The target is the bacterial UPF0260 protein CPS_3515, or possibly one domain of it.

Target sequence: MIDKNTQENPFWQTKSLAEMTRPEWESLCDGCAKCCLNKFIDDEDTDDDSELLPTDHIKEGEHIFYSNIACHLLNEKSCQCSKYEQRTTLVPDCVRLTQENIDAVFFMPPSCTYRRLQEGRGMPSWHPLLHKGKKSAMHKAGMSVRGKIVKDNEVSIENFEDHIVIWPLNDID

Starting minibinder sequence: QTLEERKAETLRRYREALEAAAARRGGRVRRPLLPFFQEEGFYSEYREEIQRELREIVREIRQ

A model of the two together, with the target as the first chain:
């Protein structure tokens, strides 16, 4: 009913993630930077015979917890990596979701656009693609890391678990 | 540094950190999830191996 102000058949409604061109795929990233947050797995309630999920040694029934600790290369205000071209050299463990590893969307926070689309939950109303490419609606909705993080070089690794938080799990539309 | 040496160093650092965290938290500890890469095949196996070993380290610490 309100598609007169958007592309009438936008590619995210007509294509699967696998069918998208590379520019279309890249445009889906909302730039929230939640995927740069350090994560923990709580497996205390699972047993040894629980099945592993397909992509990363997480067993069915394990729970993902997010911390407020982000990669030290992340610029908090822009929510962008400060050394993007060098990130895989400087931080070899840096995460990059691709069309080839899309099964890994379950590692993304529930609000991640790639995860929402893969799960059939649609484009969120705060997404930059619906706001002329601007992130302000996303930030005002509390859907990015802006103003909420510390850097991984400012916390000793043994204290990382003390930084577990709930806000990355929010999925407001 | 060889890849095997890098794996061993990674596990050693995490074990020490997890033991220290558990000491402060009454034996409670969660398994850190290493970030994804865009993977070449071997690096995927490196991550899988590290996660398997971290699962065992966490179990040992909880005992």

All structures and binding outcomes here are computed predictions, not laboratory measurements.

## Trial 1

Q: What happens when the binder takes Arg25 to Asp and Arg62 to Asn? Arg25, in helix 1, forms salt bridges with target Glu161 and Asp162, and Arg62, in helix 2, with target Asp43.

A: The pair is predicted to destabilize the complex severely, leaving no reliable placement for the binder. Both substitutions remove positive charge beside acidic target residues, and Asp25 probably adds repulsion. The starting design remains the running best.

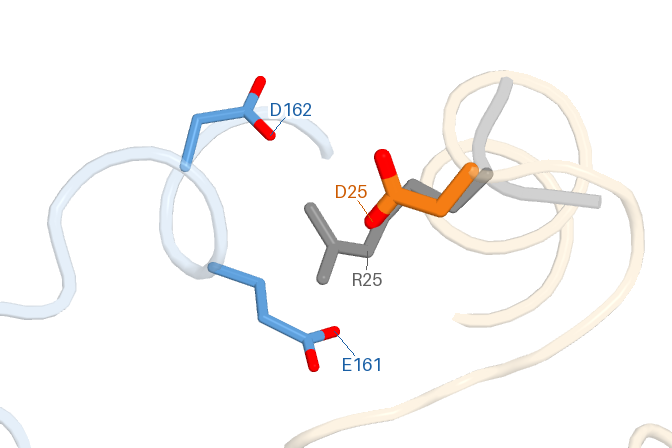
Arg25 to Asp, laid onto the earlier pose near target Glu161 and Asp162, with the old side chain gray, the new one orange and target residues blue. Each close-up shows one of several predicted models, with close polar atoms joined by dashes; only those that persist from model to model count as bonds in the text.

## Trial 2

Q: How does Thr10 to Phe fare in the binder's helix 1, where the threonine has no lasting contact with the target?

A: Predicted affinity is essentially unchanged, and the substitution is not kept. Phe10 finds no regular partner either, so its larger hydrophobic surface seems to go unused.

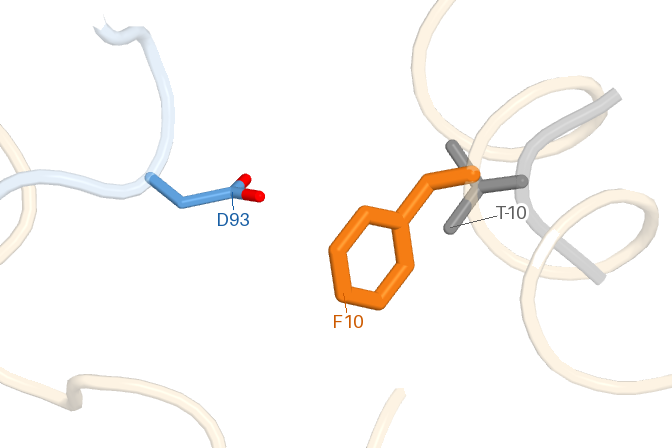
Thr10 to Phe, with target Asp93.

## Trial 3

Q: What follows from Arg28 to Asp and Glu48 to Ser? Arg28, in the binder's loop, has no persistent target contact, while Glu48, in helix 2, grazes target His57.

A: The pair is predicted to be damaging and is dropped. The binder adopts a different pose, with neither new residue holding the target. The contacts offer little explanation, though a new negative charge may be unwelcome near this acidic surface.

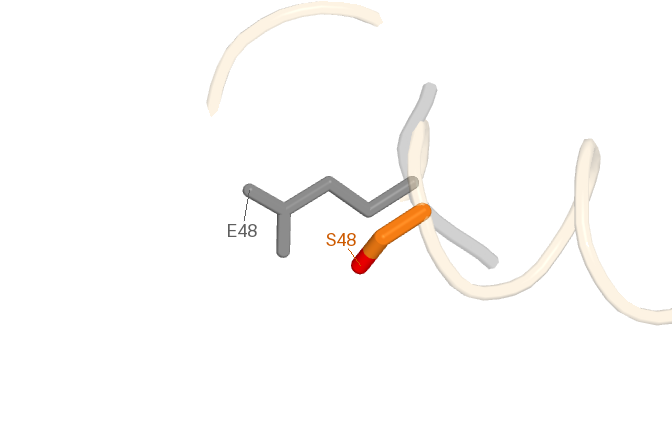
Glu48 to Ser, with the old binder laid onto the new pose and no target residue close enough to draw.

## Trial 4

Q: What do Pro32 to Asp and Glu48 to Ala do? The binder's loop residue Pro32 rests against target Phe40, and its Glu48 brushes target His57.

A: Predicted affinity is far lower, and the pair is discarded. No dependable pose emerges. Replacing a rigid ring with a charge beside an aromatic side chain is a plausible cause, but the two substitutions cannot be separated.

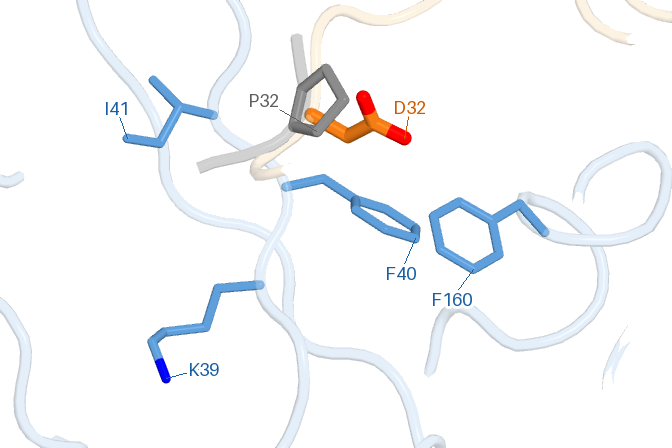
Pro32 to Asp, with target Lys39, Phe40, Ile41 and Phe160.

## Trial 5

Q: What is the effect of Arg30 to Pro with Arg47 to Met? The binder's loop residue Arg30 lies against target Phe40 and Ile164 and forms salt bridges with Asp42 and Glu161. Its Arg47, in helix 2, has no regular partner.

A: These substitutions are predicted to destabilize the complex and are not kept. The binder moves, with Pro30 meeting target Phe40 and Phe65, and Met47 skimming target Asp93. Proline supplies nonpolar contact but cannot replace the salt bridges, which may contribute to the loss.

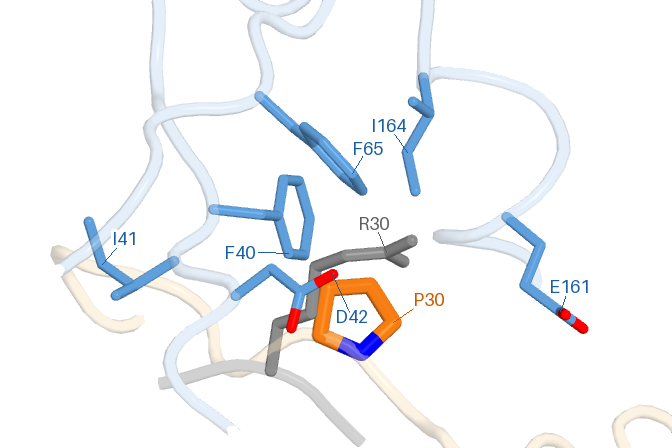
Arg30 to Pro, with target Phe40, Asp42, Phe65, Glu161 and Ile164.

## Trial 6

Q: How does the binder respond to Arg31 to Tyr and Val58 to Ile? Its loop residue Arg31 pairs backbones with target Ile41, hydrogen-bonds to the His57 backbone and forms a salt bridge with Glu62. Its Val58, in helix 2, just reaches target Asp43.

A: The combination is predicted to be highly damaging and is dropped. The binder has no trustworthy placement. Losing the well-connected arginine seems the likelier cause, although the bulkier isoleucine could contribute.

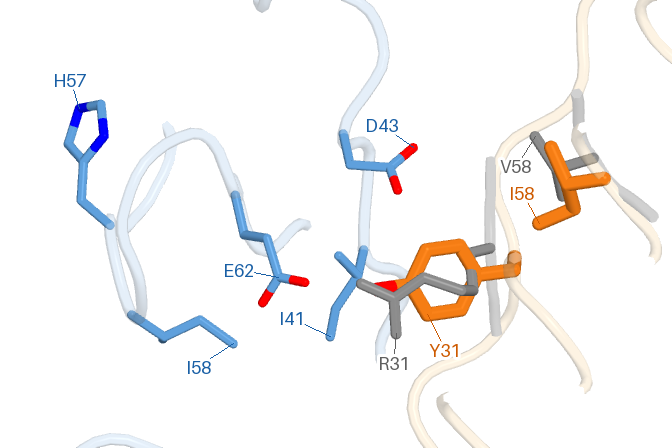
Arg31 to Tyr and Val58 to Ile, with target Ile41, Asp43, His57 and Glu62.

## Trial 7

Q: What comes of Arg6 to Leu and Phe37 to Ile? The binder's Arg6, in helix 1, touches target Pro92, and its loop residue Phe37 covers target Pro92 and Asp93.

A: The pair is predicted to be tolerated, without gain, so the running best stands. Leu6 loses touch, and Ile37 only grazes target Pro92 and Cys94. The binder slides away from target His57, while its Arg62 gains a salt bridge with target Asp42, perhaps offsetting the losses.

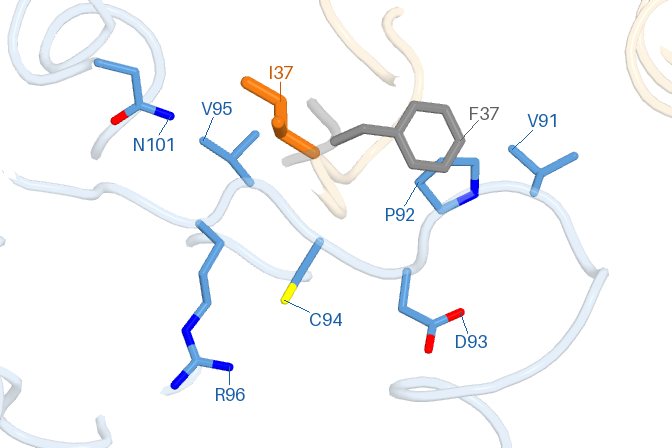
Phe37 to Ile, with target Val91, Pro92, Asp93 and Cys94 among the residues drawn.

## Trial 8

Q: What about Ala20 to Lys together with Tyr46 to Leu? The binder's Ala20, in helix 1, sits against target Glu158, while its Tyr46, in helix 2, makes no consistent contact.

A: Predicted affinity is higher, and this becomes the running best. Lys20 still touches target Glu158, and Leu46 has no partner. The binder resettles, leaving target His57, and its Arg31, Arg59 and Arg62 gain salt bridges with target Asp43, Glu44 and Asp42, respectively. Better charge matching may explain the gain, but neither substitution can be credited alone.

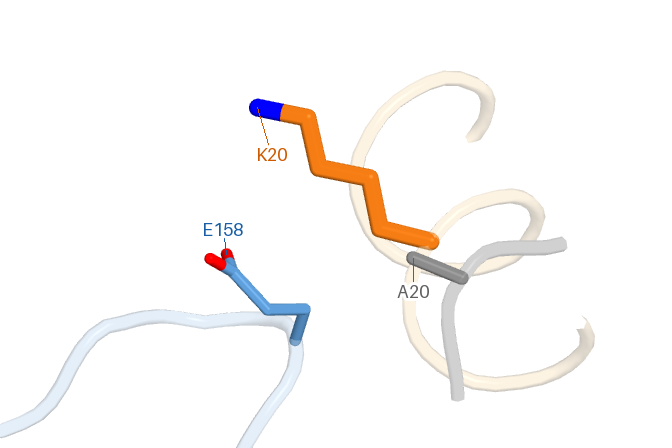
Ala20 to Lys, with target Glu158.

## Trial 9

Q: What does Phe36 to Pro do in the binder's loop, where the phenylalanine nestles against target Val95, Ala104 and Phe107?

A: It is predicted to stabilize the complex and is carried forward. Pro36 keeps those partners, and the binder's Pro35 now reaches target Phe107, although helix 1 loses some contact with target Ile157 and Glu158. The compact ring probably fits this hydrophobic patch while stiffening the loop.

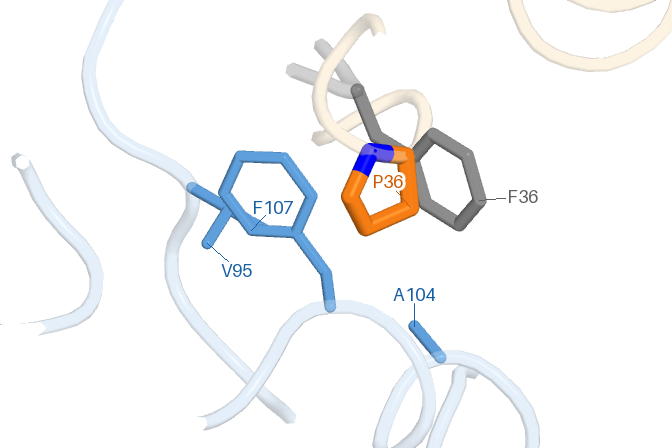
Phe36 to Pro, with target Val95, Ala104 and Phe107.

## Trial 10

Q: How does Thr10 to Phe fare in this running best, where the binder's Thr10 still has no regular target partner?

A: This time it is predicted to be damaging, and it is set aside. The binder shifts and regains helix 1 contacts with target Ile157 and Glu158, but Phe10 itself stays unengaged. These contacts do not explain the decline.

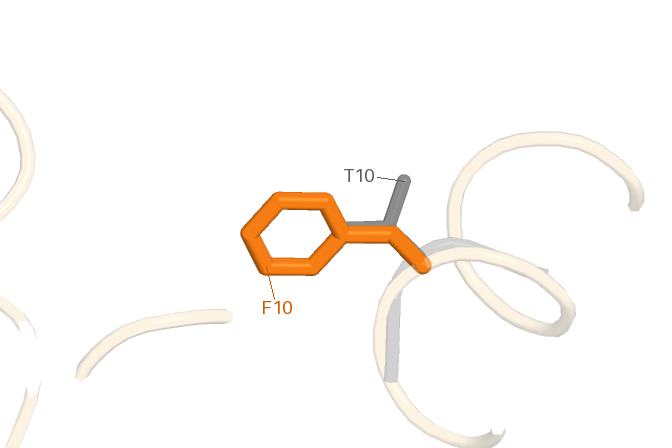
Thr10 to Phe, with the old binder laid onto the new pose and no target residue near enough to draw.

## Trial 11

Q: What results from Pro35 to Phe, given that this binder loop proline lies against target Pro92 and Phe107?

A: Predicted affinity is lower, so the proline stays. Phe35 meets target Lys39 and Val95 instead, the binder moves, and its Pro36 loses target Val95 and Ala104. The larger ring appears to push its neighbour off the hydrophobic patch.

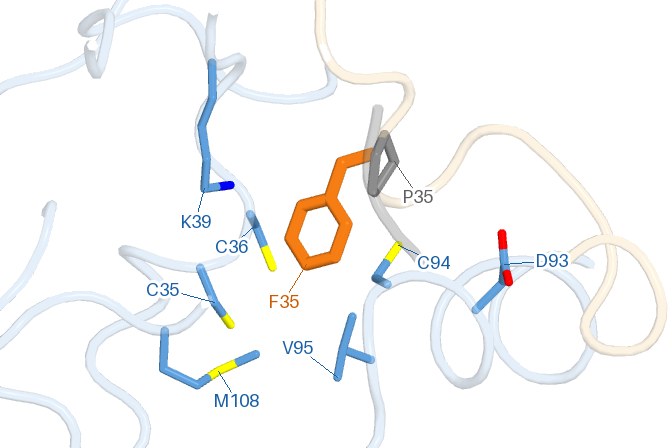
Pro35 to Phe, with the old binder laid onto the new pose and target Lys39, Asp93, Val95 and Met108 among the residues drawn.

## Trial 12

Q: What happens when Thr10 to Phe is combined with Tyr14 to Trp? Neither of these binder residues, a turn apart in helix 1, keeps hold of the target in the running best.

A: The pair is predicted to be advantageous and gives the new running best. Phe10 contacts target Val91, Trp14 spans target Phe40 and Ile157, and helix 1 gains further contact with target Leu90 and Glu158. Because Phe10 alone lowers predicted affinity in the same design, adding Trp14 makes the difference. Its broad ring may seat the helix so that Phe10 can engage, though Trp14 is not tried alone.

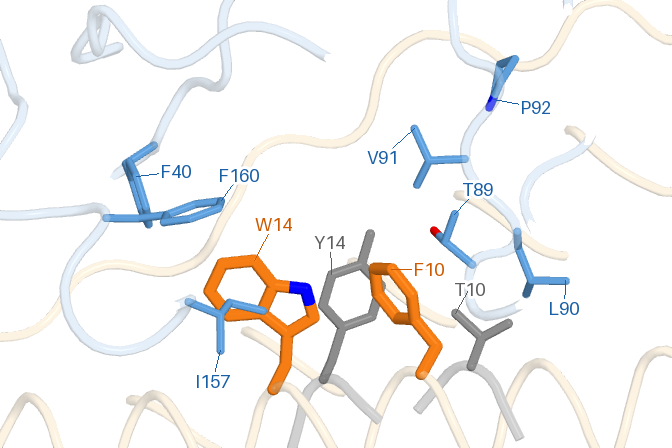
Tyr14 to Trp and Thr10 to Phe, with target Phe40, Leu90, Val91, Ile157 and Phe160 among the residues drawn.

## Trial 13

Q: What is the effect of Arg28 to His, at a binder loop position that only brushes target Glu161?

A: The substitution is predicted to be tolerated, but brings no gain and is not kept. His28 makes the same glancing contact, suggesting that this peripheral position does not need a full positive charge.

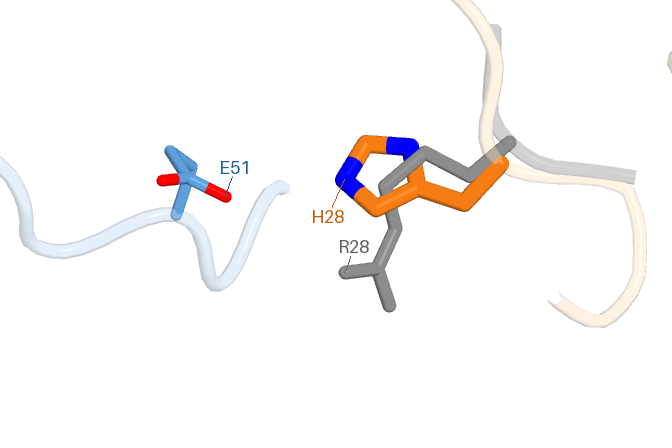
Arg28 to His, with target Glu51.

## Trial 14

Q: How do Lys7 to Phe and Phe10 to Asn fare in the binder's helix 1? Lys7 grazes target Leu90, and Phe10 rests on target Val91.

A: Together they are predicted to destabilize the complex greatly, and both are dropped. Phe7 finds no partner, Asn10 merely skims target Asp93, and the binder's Arg6 and Leu46 lose target Leu90. A small polar residue probably covers this hydrophobic stretch poorly, though Phe7 may share the blame.

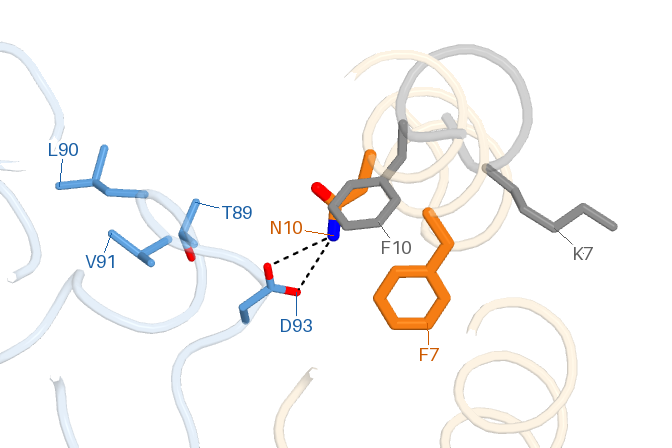
Phe10 to Asn and Lys7 to Phe, with target Thr89, Leu90, Val91 and Asp93.

## Trial 15

Q: What follows from Arg47 to Lys in the binder's helix 2, where the arginine lightly touches target Phe106?

A: Although the charge is preserved, predicted affinity is lower, and Arg47 stays. Lys47 has no lasting contact. The binder's loop gains contacts around target Ala104 and Phe106, but the binder loses others at target Leu90 and Pro92. Arginine's reach or flat tip may help position the binder.

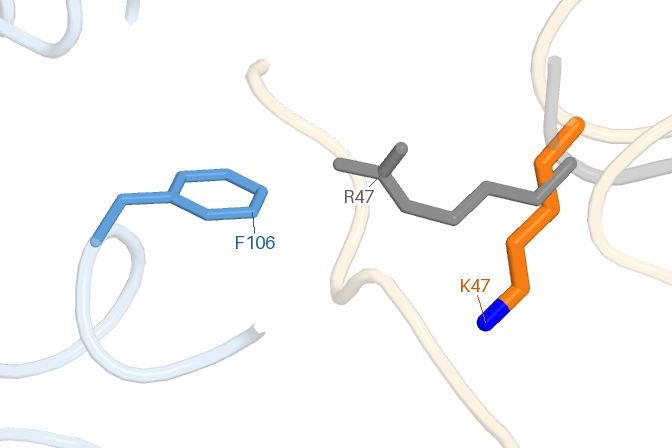
Arg47 to Lys, with target Phe106.

## Trial 16

Q: What do Leu33 to Pro and Arg59 to Lys do? The binder's loop residue Leu33 pairs backbones with target Lys39 and nestles among Ile41, Ile64 and Phe107. Its Arg59, in helix 2, forms a salt bridge with target Glu44.

A: The pair is predicted to be severely damaging and is discarded. No convincing pose remains. Proline lacks a backbone NH and leucine's reach, making it a likelier cause than the charge-preserving lysine, though neither is tested separately.

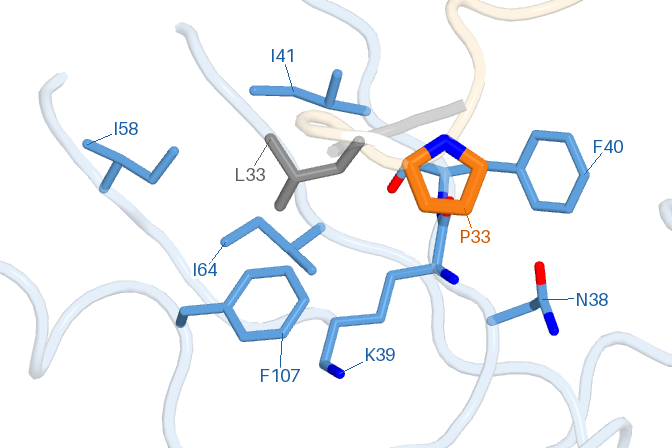
Leu33 to Pro, laid onto the earlier pose, with target Lys39, Ile41, Ile64 and Phe107 among the residues drawn.

## Trial 17

Q: How does the binder respond to Arg47 to Ser, replacing the side chain that grazes target Phe106?

A: This is predicted to destabilize the complex and is not adopted. Ser47 makes no regular contact, and as the binder shifts, its Arg6 loses target Leu90 and its Pro36 loses target Ala104 and Phe107. As with lysine, the cost suggests a positioning role that arginine's faint contact does not fully explain.

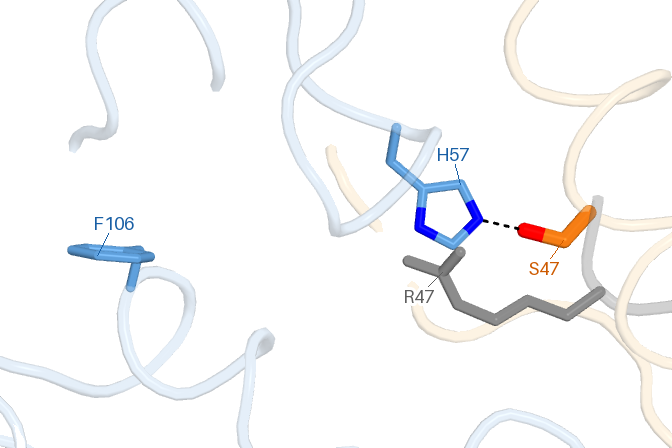
Arg47 to Ser, with target His57 and Phe106.

## Trial 18

Q: What comes of Pro32 to Gln? This binder loop proline now makes only light contact with target Lys39, Phe40 and Ile41.

A: Predicted affinity is much lower, and the proline is retained. Gln32 hydrogen-bonds to target Asn38, but the binder moves, its Trp14 losing target Phe40 and its Phe37 losing target Pro92. Proline probably shapes the loop between the backbone-pairing Arg31 and Leu33, which also fits the result with Asp32 in trial 4.

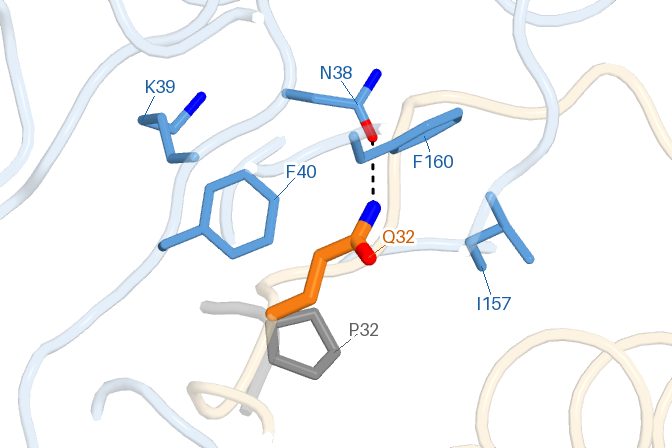
Pro32 to Gln, with target Asn38, Lys39, Phe40, Ile157 and Phe160.

## Trial 19

Q: What does Arg28 to Lys do, where the binder's arginine just reaches target Glu161?

A: Predicted affinity stays about level, and the running best is unchanged. Lys28 forms a salt bridge with target Asp49, while the binder's Phe37 and Leu46 lose target Pro92 and Leu90, respectively. An exposed salt bridge may add little, or these changes may cancel.

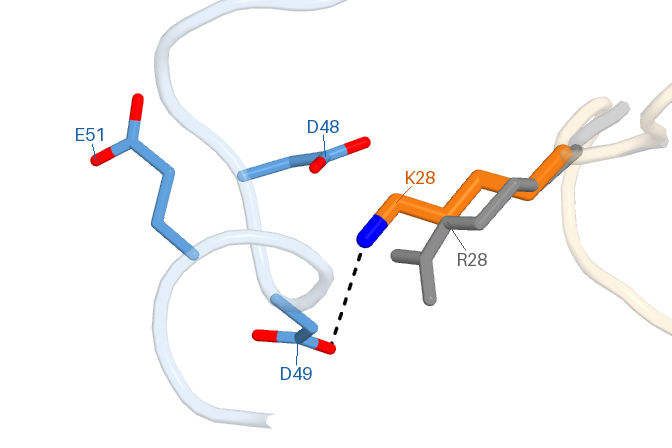
Arg28 to Lys, with target Asp48, Asp49 and Glu51.

## What this target wants

The best design overall comes from trial 12 and carries Thr10 to Phe, Tyr14 to Trp, Ala20 to Lys, Phe36 to Pro and Tyr46 to Leu. Its predicted affinity is far higher than that of the starting design, and its interface is modelled with confidence.

Final sequence: QTLEERKAEFLRRWREALEKAAARRGGRVRRPLLPPFQEEGFYSELREEIQRELREIVREIRQ

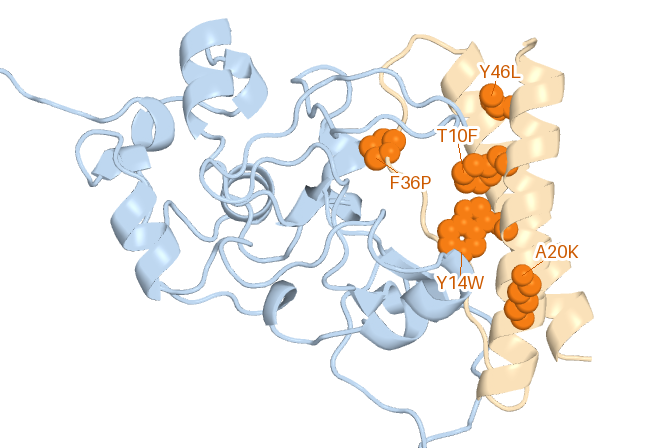
The final complex, with the target pale blue, the binder pale orange and side chains that differ from the start as orange spheres.

The predictions favor a firmly shaped binder loop. Its Arg31 and Leu33 pair with the target backbone at Ile41 and Lys39, with Pro32 between them. The Leu33 side chain and the compact Pro35 and Pro36 cover the hydrophobic surface around target Phe107.

On helix 1, they favor large aromatic side chains together, Phe10 against target Val91 and Trp14 against target Phe40 and Ile157. Helix 2 adds nonpolar contact with target Leu90 through Leu46 and Ile50.

They also favor positive charge facing the acidic patches, although the evidence comes from paired substitutions. The binder's Lys20, Arg24, Arg25 and Arg30 face target Glu158, Glu161 and Asp162, while its Arg31, Arg55, Arg59 and Arg62 meet target Asp42, Asp43 and Glu44. Binder position 28 accepts His or Lys, whereas position 47 prefers Arg despite its light contact.

The predictions argue against replacing the binder's Pro32, putting a bulky ring at 35 or adding Phe10 without Trp14. With less certainty about the individual cause, they also disfavor proline at 30 or 33, a small polar residue at 10 beside Trp14, and removing or reversing the charges that face the target's acidic residues.